The target was the DUF3019 domain-containing protein from Psychrosphaera.

Target sequence, possibly a single domain: MQFTFNHAVNRLILGKLSLLLTIFTMSPANAANETLTITPDQCVALTQGQRCYVDATLTWTSPTVGNYCLYSSQQVKPLTCWQLKNSGQFSREFADDKNIIFTLKIENEAAEIATQQLKITWVHQKRGQPRMWWRIF

Starting nanobody, numbered sequentially along the chain: QVQLQESGGGLVQAGGSLRLSCAASGIDLSGYKAAWYRQTPGKQRERIAIIDPGGGTSYVDSVKGRFTISRDDAKNTMYLQMNSLIPEDTAVYYCNLRVEIDRVLVQFWGRGTQVTVSS

Folding the sequences together gives this model.
Amino acid sequence: MQFTFNHAVNRLILGKLSLLLTIFTMSPANAANETLTITPDQCVALTQGQRCYVDATLTWTSPTVGNYCLYSSQQVKPLTCWQLKNSGQFSREFADDKNIIFTLKIENEAAEIATQQLKITWVHQKRGQPRMWWRIF
Amino acid sequence: QVQLQESGGGLVQAGGSLRLSCAASGIDLSGYKAAWYRQTPGKQRERIAIIDPGGGTSYVDSVKGRFTISRDDAKNTMYLQMNSLIPEDTAVYYCNLRVEIDRVLVQFWGRGTQVTVSS
Repeated sequence: MQFTFNHAVNRLILGKLSLLLTIFTMSPANAANETLTITPDQCVALTQGQRCYVDATLTWTSPTVGNYCLYSSQQVKPLTCWQLKNSGQFSREFADDKNIIFTLKIENEAAEIATQQLKITWVHQKRGQPRMWWRIF
Repeated sequence: QVQLQESGGGLVQAGGSLRLSCAASGIDLSGYKAAWYRQTPGKQRERIAIIDPGGGTSYVDSVKGRFTISRDDAKNTMYLQMNSLIPEDTAVYYCNLRVEIDRVLVQFWGRGTQVTVSS
């Protein structure tokens, strides 16, 4: 806290309180944003280049009720769409040997309003050297 | 190190049965989801059966009523009983172990075992 309250003169306190109240009222304004999350957000294959198979759940929210579609980088068509919703959930088995990008869009609009990825990584490389987090198991 | 080893595959006539086994070492199967997948040439692997740590199971429609997944924790081994086999069941069968910690899934695979169903 870079400001302190003083019990000095009432007009100075009222003036500082008005300035502090103005700053305080400006602070509560939050930008409501669309969210897109994926769980799990990482799939670890045994060897570099192997496909990783994961049951993943994508969850989205929006401050606005509308028509939304979920896309993946694996296909042109949307995975699914929702009508007159401000949230949704989609689960499927995904499989790839590289990261999959997911995008939330308003139906019939090109703009990406939220983006998330499923990361594909591996344990063993050319020399069979495990990554550090592998050793936790 | 974690290893999964399938066995029990082979050639069988349509209408016959096979029991596949997946022995695990380096990790206890108990406490984790495990699954059977199958793959034909040129296609992606298909998950056909899964067993949860609590013993709950699920199957794809094409094998429901014919295949049974099970687990013997004392032997650290998972099984797939396959009955009423048809030529469409011909594939390489893989066992899969899934370890999820927080938001990260780590999966382990066996080498696969060939099942061939002749008409």

All structures and changes in binding were computed predictions, and none was checked by measurement.

## Trial 1: V99I+V106F

Both mutations lay in the binder's CDR3, where V99 had no stable contact and V106 rested against the target's V44, W133 and F137. The pair seemed to enhance predicted affinity and became the working design. I99 reached target F137 and F106 kept the valine's three partners, although binder Q107 stopped packing against target Y53. Larger nonpolar side chains probably covered this hydrophobic patch more fully, but neither mutation could be credited alone.

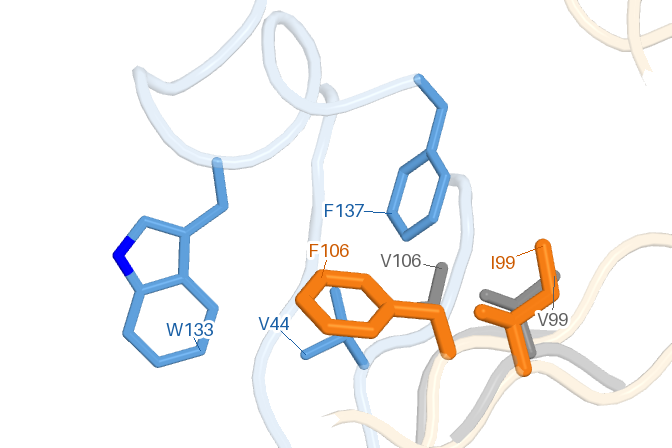
V99I+V106F beside target V44, W133 and F137, with old side chains in gray, new ones in orange and target residues in blue. The close-ups each come from a single predicted structure, whose polar contacts are dashed; the text counts only contacts that most of the models share.

## Trial 2: Q107F+F108I

In CDR3, Q107 lay against the target's C43 and C52, paired its backbone with V44 and hydrogen-bonded to the backbone of Y53. Binder F108 touched target W134 and F137. The predicted binding call was a large loss, and the pair was dropped. The mutant could not be placed on the target with confidence. Losing glutamine's amide, the ring at 108, or both may have been responsible.

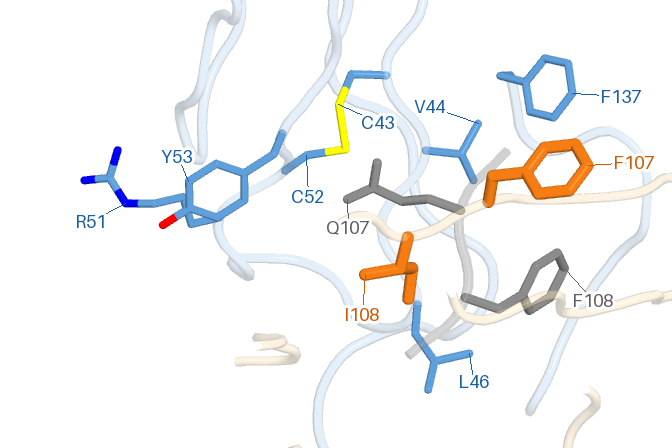
Q107F+F108I with target C43, V44, L46, R51, C52, Y53 and F137.

## Trial 3: V104F

V104 in CDR3 leaned on the target's Q42. If this mutation were made, the model suggested, binding would probably be compromised, so valine stayed. F104 still touched only Q42, while binder R103 lost hydrogen bonds to target I38 and T39, and binder R98 lost one to target Y53. The bulky ring may have shifted the loop without finding a new partner.

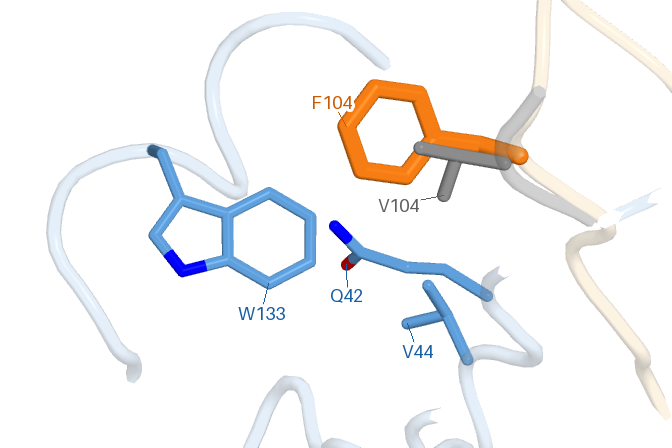
V104F with target Q42, V44 and W133.

## Trial 4: L105N

L105 in CDR3 paired its backbone with the target's Q42 and V44, and its side chain touched P40, C43 and V54. Predicted binding improved, and L105N joined the working design. Asparagine kept all of these contacts except P40. Elsewhere, binder R98 gained packing against target Y53, while binder R45 lost its hydrogen bond to Y53 and F108 left target W134. A compact polar side chain may have fitted better beside the paired backbones, though these contacts did not clearly explain the gain.

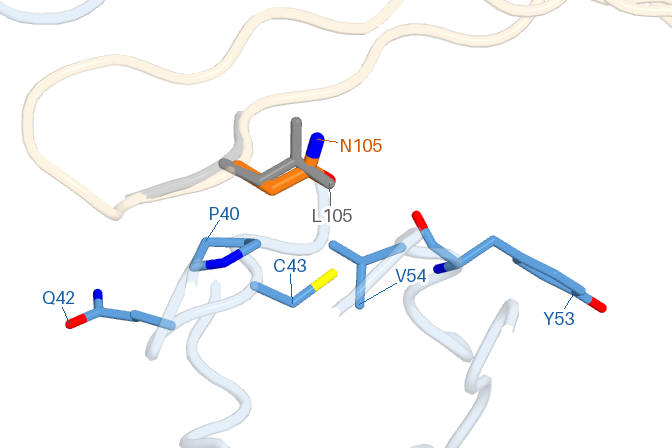
L105N with target P40, Q42, C43, Y53 and V54.

## Trial 5: R103V

R103 in CDR3 formed a salt bridge with the target's D41, a hydrogen bond to the backbone of I38, and backbone pairs with D41 and Q42. R103V seemed to diminish predicted affinity sharply and was discarded. Valine only grazed D41 and Q42. It lacked arginine's charge and reach, which had probably anchored the backbone pairing as well.

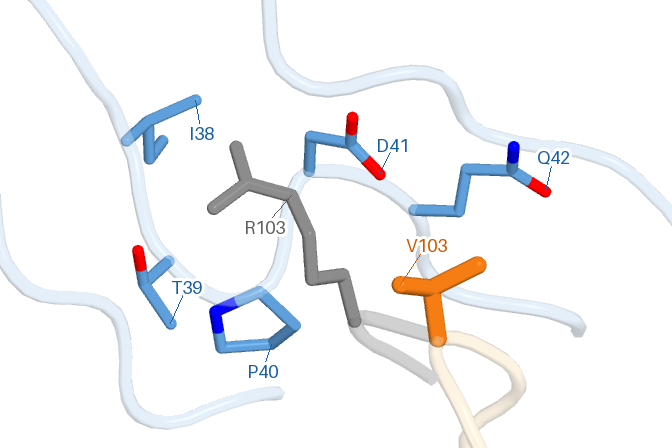
R103V with target I38, T39, P40, D41 and Q42.

## Trial 6: Y32S+F108V

Y32 in CDR1 only brushed the target's F137, while F108 in CDR3 sat against I136 and F137. The computed binding call was a loss, and neither mutation was kept. Neither new residue held a stable contact. Shrinking F108 was the likelier cause, since it had more contact to lose, but the trial did not separate the two.

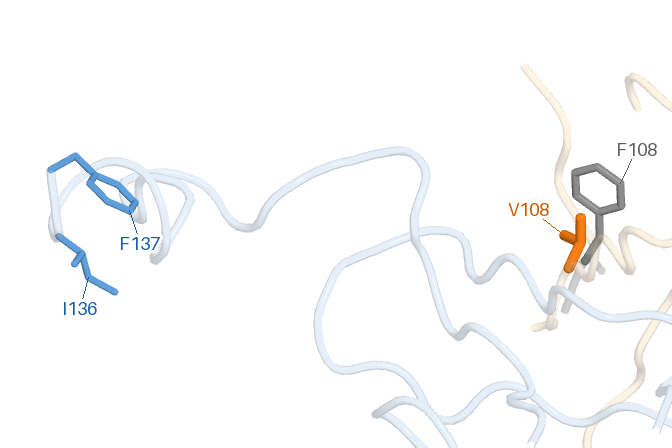
F108V with target I136 and F137.

## Trial 7: D28I

D28 in CDR1 made no lasting contact with the target. With D28I, modelled binding would probably be untouched, so the working design stood. Isoleucine found no partner either, and the position was presumably too remote for its charge to matter.

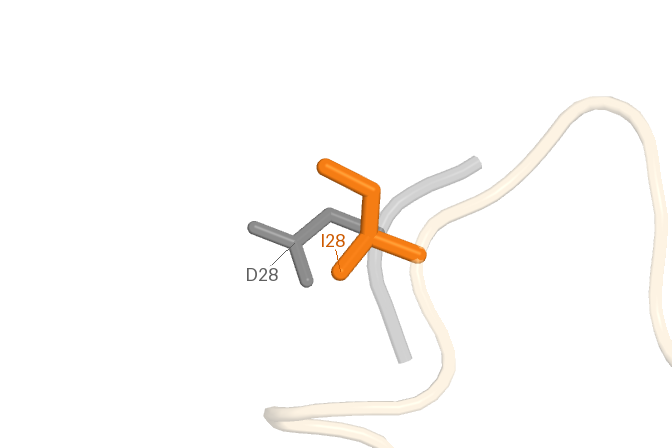
D28I, with no target residue near enough to draw.

## Trial 8: F106Y

In this model of the working design, F106 in CDR3 touched only the target's V44. Predicted binding was essentially unchanged, and phenylalanine stayed. Tyrosine made the same contact, which suggested that the ring did the work and the hydroxyl added little.

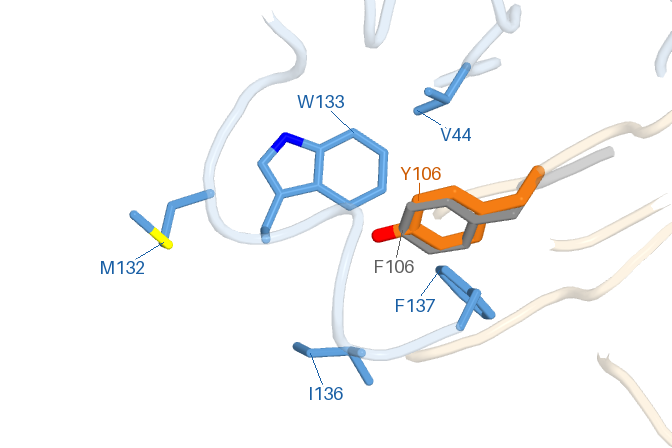
F106Y with target V44, M132, W133, I136 and F137.

## Trial 9: Y32L

Y32 in CDR1 had only its glancing contact with the target's F137. Y32L seemed to leave predicted affinity intact and was not adopted. Leucine made no stable contact, so the tyrosine appeared dispensable. This pointed further toward F108V as the cause of the loss in trial 6, although serine at 32 was not tested alone.

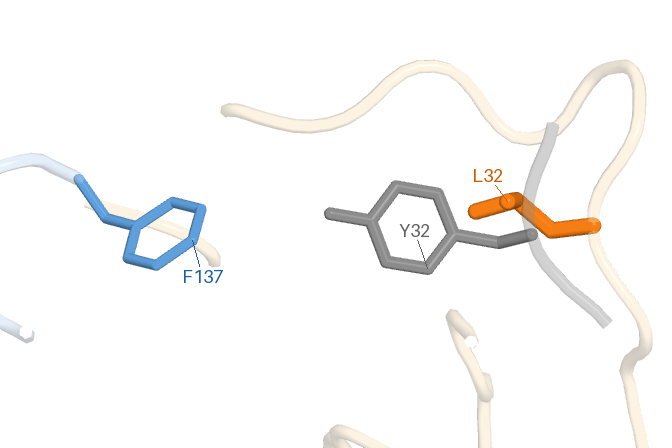
Y32L with target F137.

## Trial 10: I50T

I50 in CDR2 lay just within reach of the target's D55. The predicted binding call was no change, and isoleucine was retained. The smaller, polar threonine formed no lasting contact, and the original one had probably contributed little.

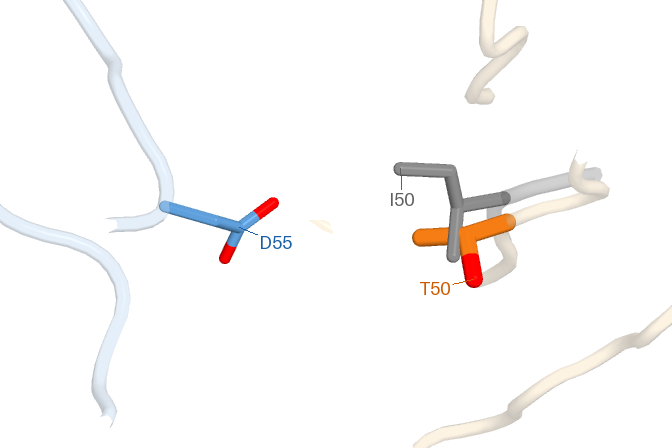
I50T with target D55.

## Trial 11: I50D

This mutation put an acid at the same CDR2 position, where isoleucine skimmed the target's D55. If it were made, computed binding would probably be unaffected, and the working design again stood. Aspartate did not engage the target and apparently stayed far enough from D55 to avoid costly repulsion.

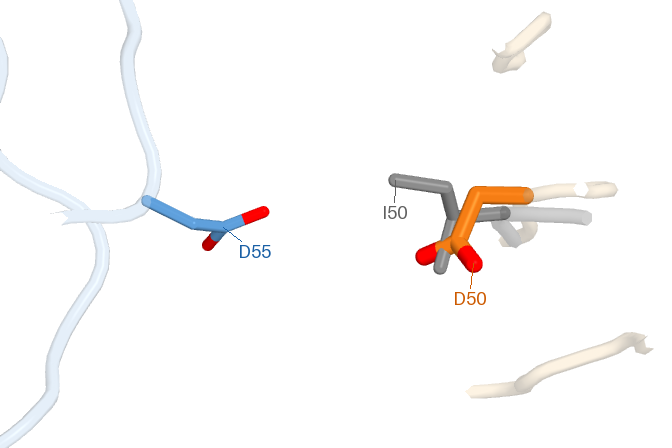
I50D with target D55.

## Trial 12: Q107I+F108K

In CDR3, Q107 touched the target's C52 and hydrogen-bonded to the backbone of Y53, while F108 lay against I136 and F137. Predicted binding was greatly weakened, and the pair was rejected. I107 packed against Y53 without the hydrogen bond, K108 had no stable partner, and binder E100 lost contact with target P40. As in trial 2, the amide and the ring were removed together, so the loss could not be divided between them.

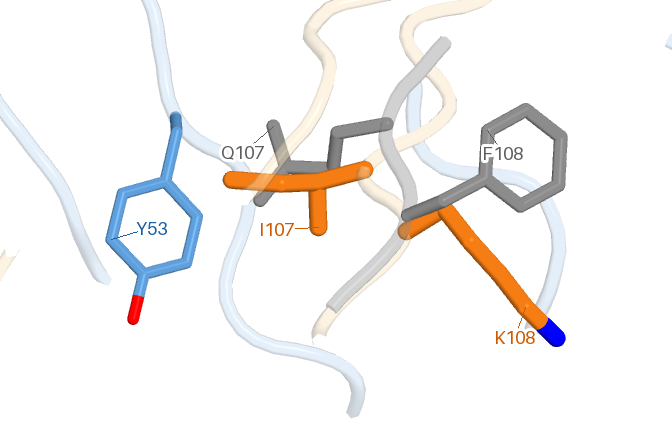
Q107I+F108K with target Y53, the old binder overlaid on the new pose.

## Trial 13: E100I

E100 in CDR3 rested against the target's P40. E100I seemed to enhance predicted affinity and was carried forward. Isoleucine kept that contact, and binder F108 regained target W134. A nonpolar side chain probably suited the proline ring better, and removing a negative charge near target D41 may also have helped.

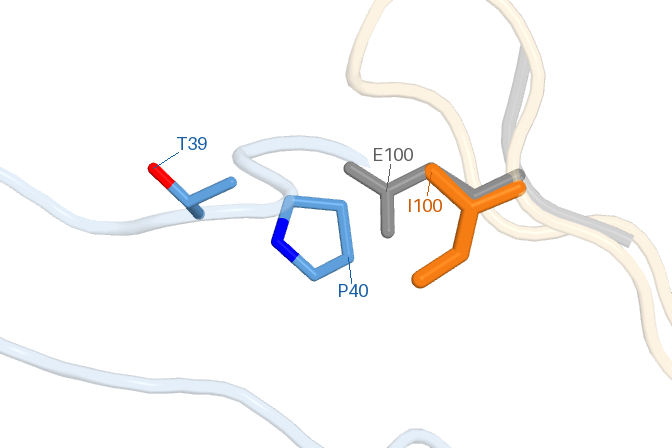
E100I with target T39 and P40.

## Trial 14: F106Y

This CDR3 mutation was repeated with I100 in place, where F106 touched the target's V44, W133 and F137. The modelled binding call was no change, and phenylalanine remained. Tyrosine kept only V44. The lost aromatic contacts carried no evident cost, and either ring appeared to serve.

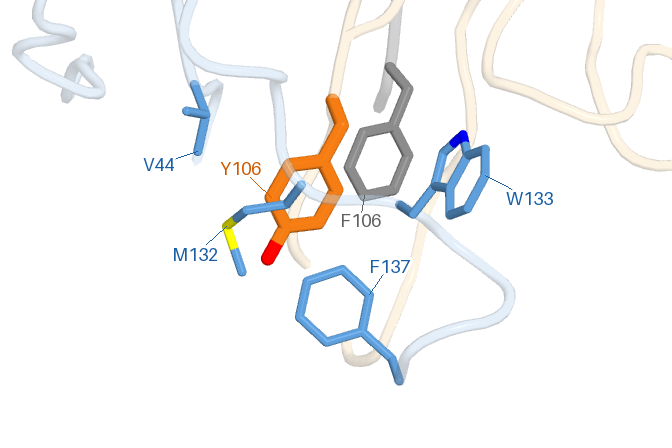
F106Y with target V44, M132, W133 and F137.

## Trial 15: N105H

N105 in CDR3 paired its backbone with the target's Q42 and V44, touched C43 and V54, and in this model also hydrogen-bonded to the backbone of Y53. With histidine, predicted binding would probably be compromised, so asparagine stayed. H105 kept these contacts and added P40, and binder R45 packed against target Y53. However, binder R103 lost its backbone bond to target Q42, R98 its packing with Y53, and F108 its contact with W134. Leucine and histidine both reached P40 and both fared worse than asparagine, suggesting that extra bulk here displaced neighboring residues.

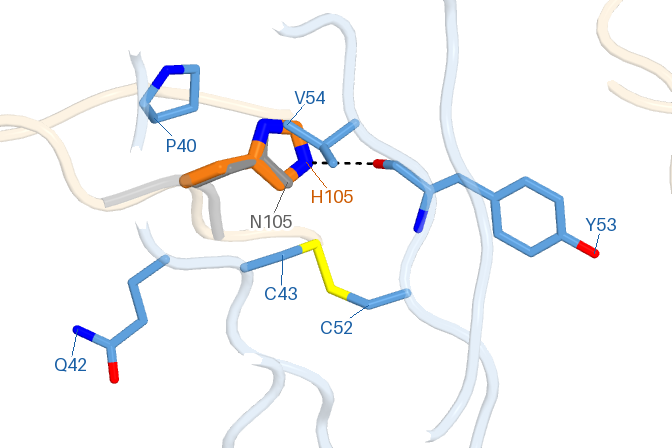
N105H with target P40, Q42, C43, C52, Y53 and V54.

## What the predictions favored

The best design carried V99I+E100I+L105N+V106F. It had a confidently modelled interface and was predicted to bind far better than the starting nanobody.

Final sequence: QVQLQESGGGLVQAGGSLRLSCAASGIDLSGYKAAWYRQTPGKQRERIAIIDPGGGTSYVDSVKGRFTISRDDAKNTMYLQMNSLIPEDTAVYYCNLRIIIDRVNFQFWGRGTQVTVSS

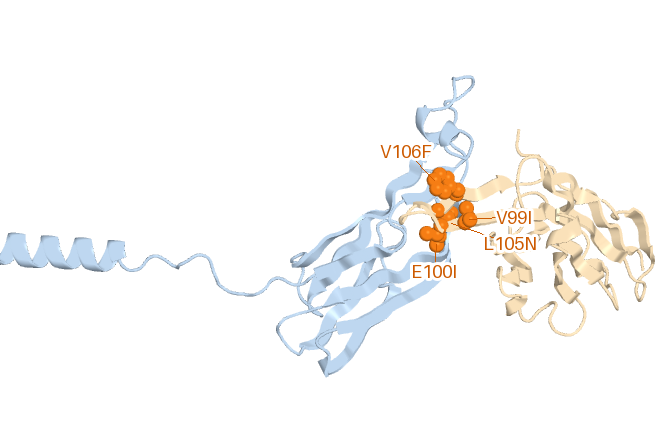
The final complex, with the target in pale blue, the binder in pale orange and the mutated side chains as orange spheres.

The predictions favored a CDR3 that paired its backbone with the target's D41 to V44 stretch. This called for a long, positive side chain at binder 103 to meet target D41, I38 and T39, a small one at 104, and compact, polar asparagine at 105. Glutamine at 107 bonded to the target backbone at R51 and Y53.

Nonpolar contacts flanked this pairing, with isoleucine at binder 100 on target P40, I101 on F137, an aromatic ring at 106 on V44, W133 and F137, and F108 on W134. Among positions never mutated, binder K33, R47 and R98 formed salt bridges with target D55, the two arginines also met E93, and Y37 and W109 packed against target Y53.

The predictions argued against swapping binder R103 for a short nonpolar residue, adding bulk at 104 or 105, or keeping an acid at 100. Every trial that replaced F108 fared worse, most severely when Q107 went too, though neither was tested alone. Single mutations at binder 28, 32 and 50 offered no predicted gain.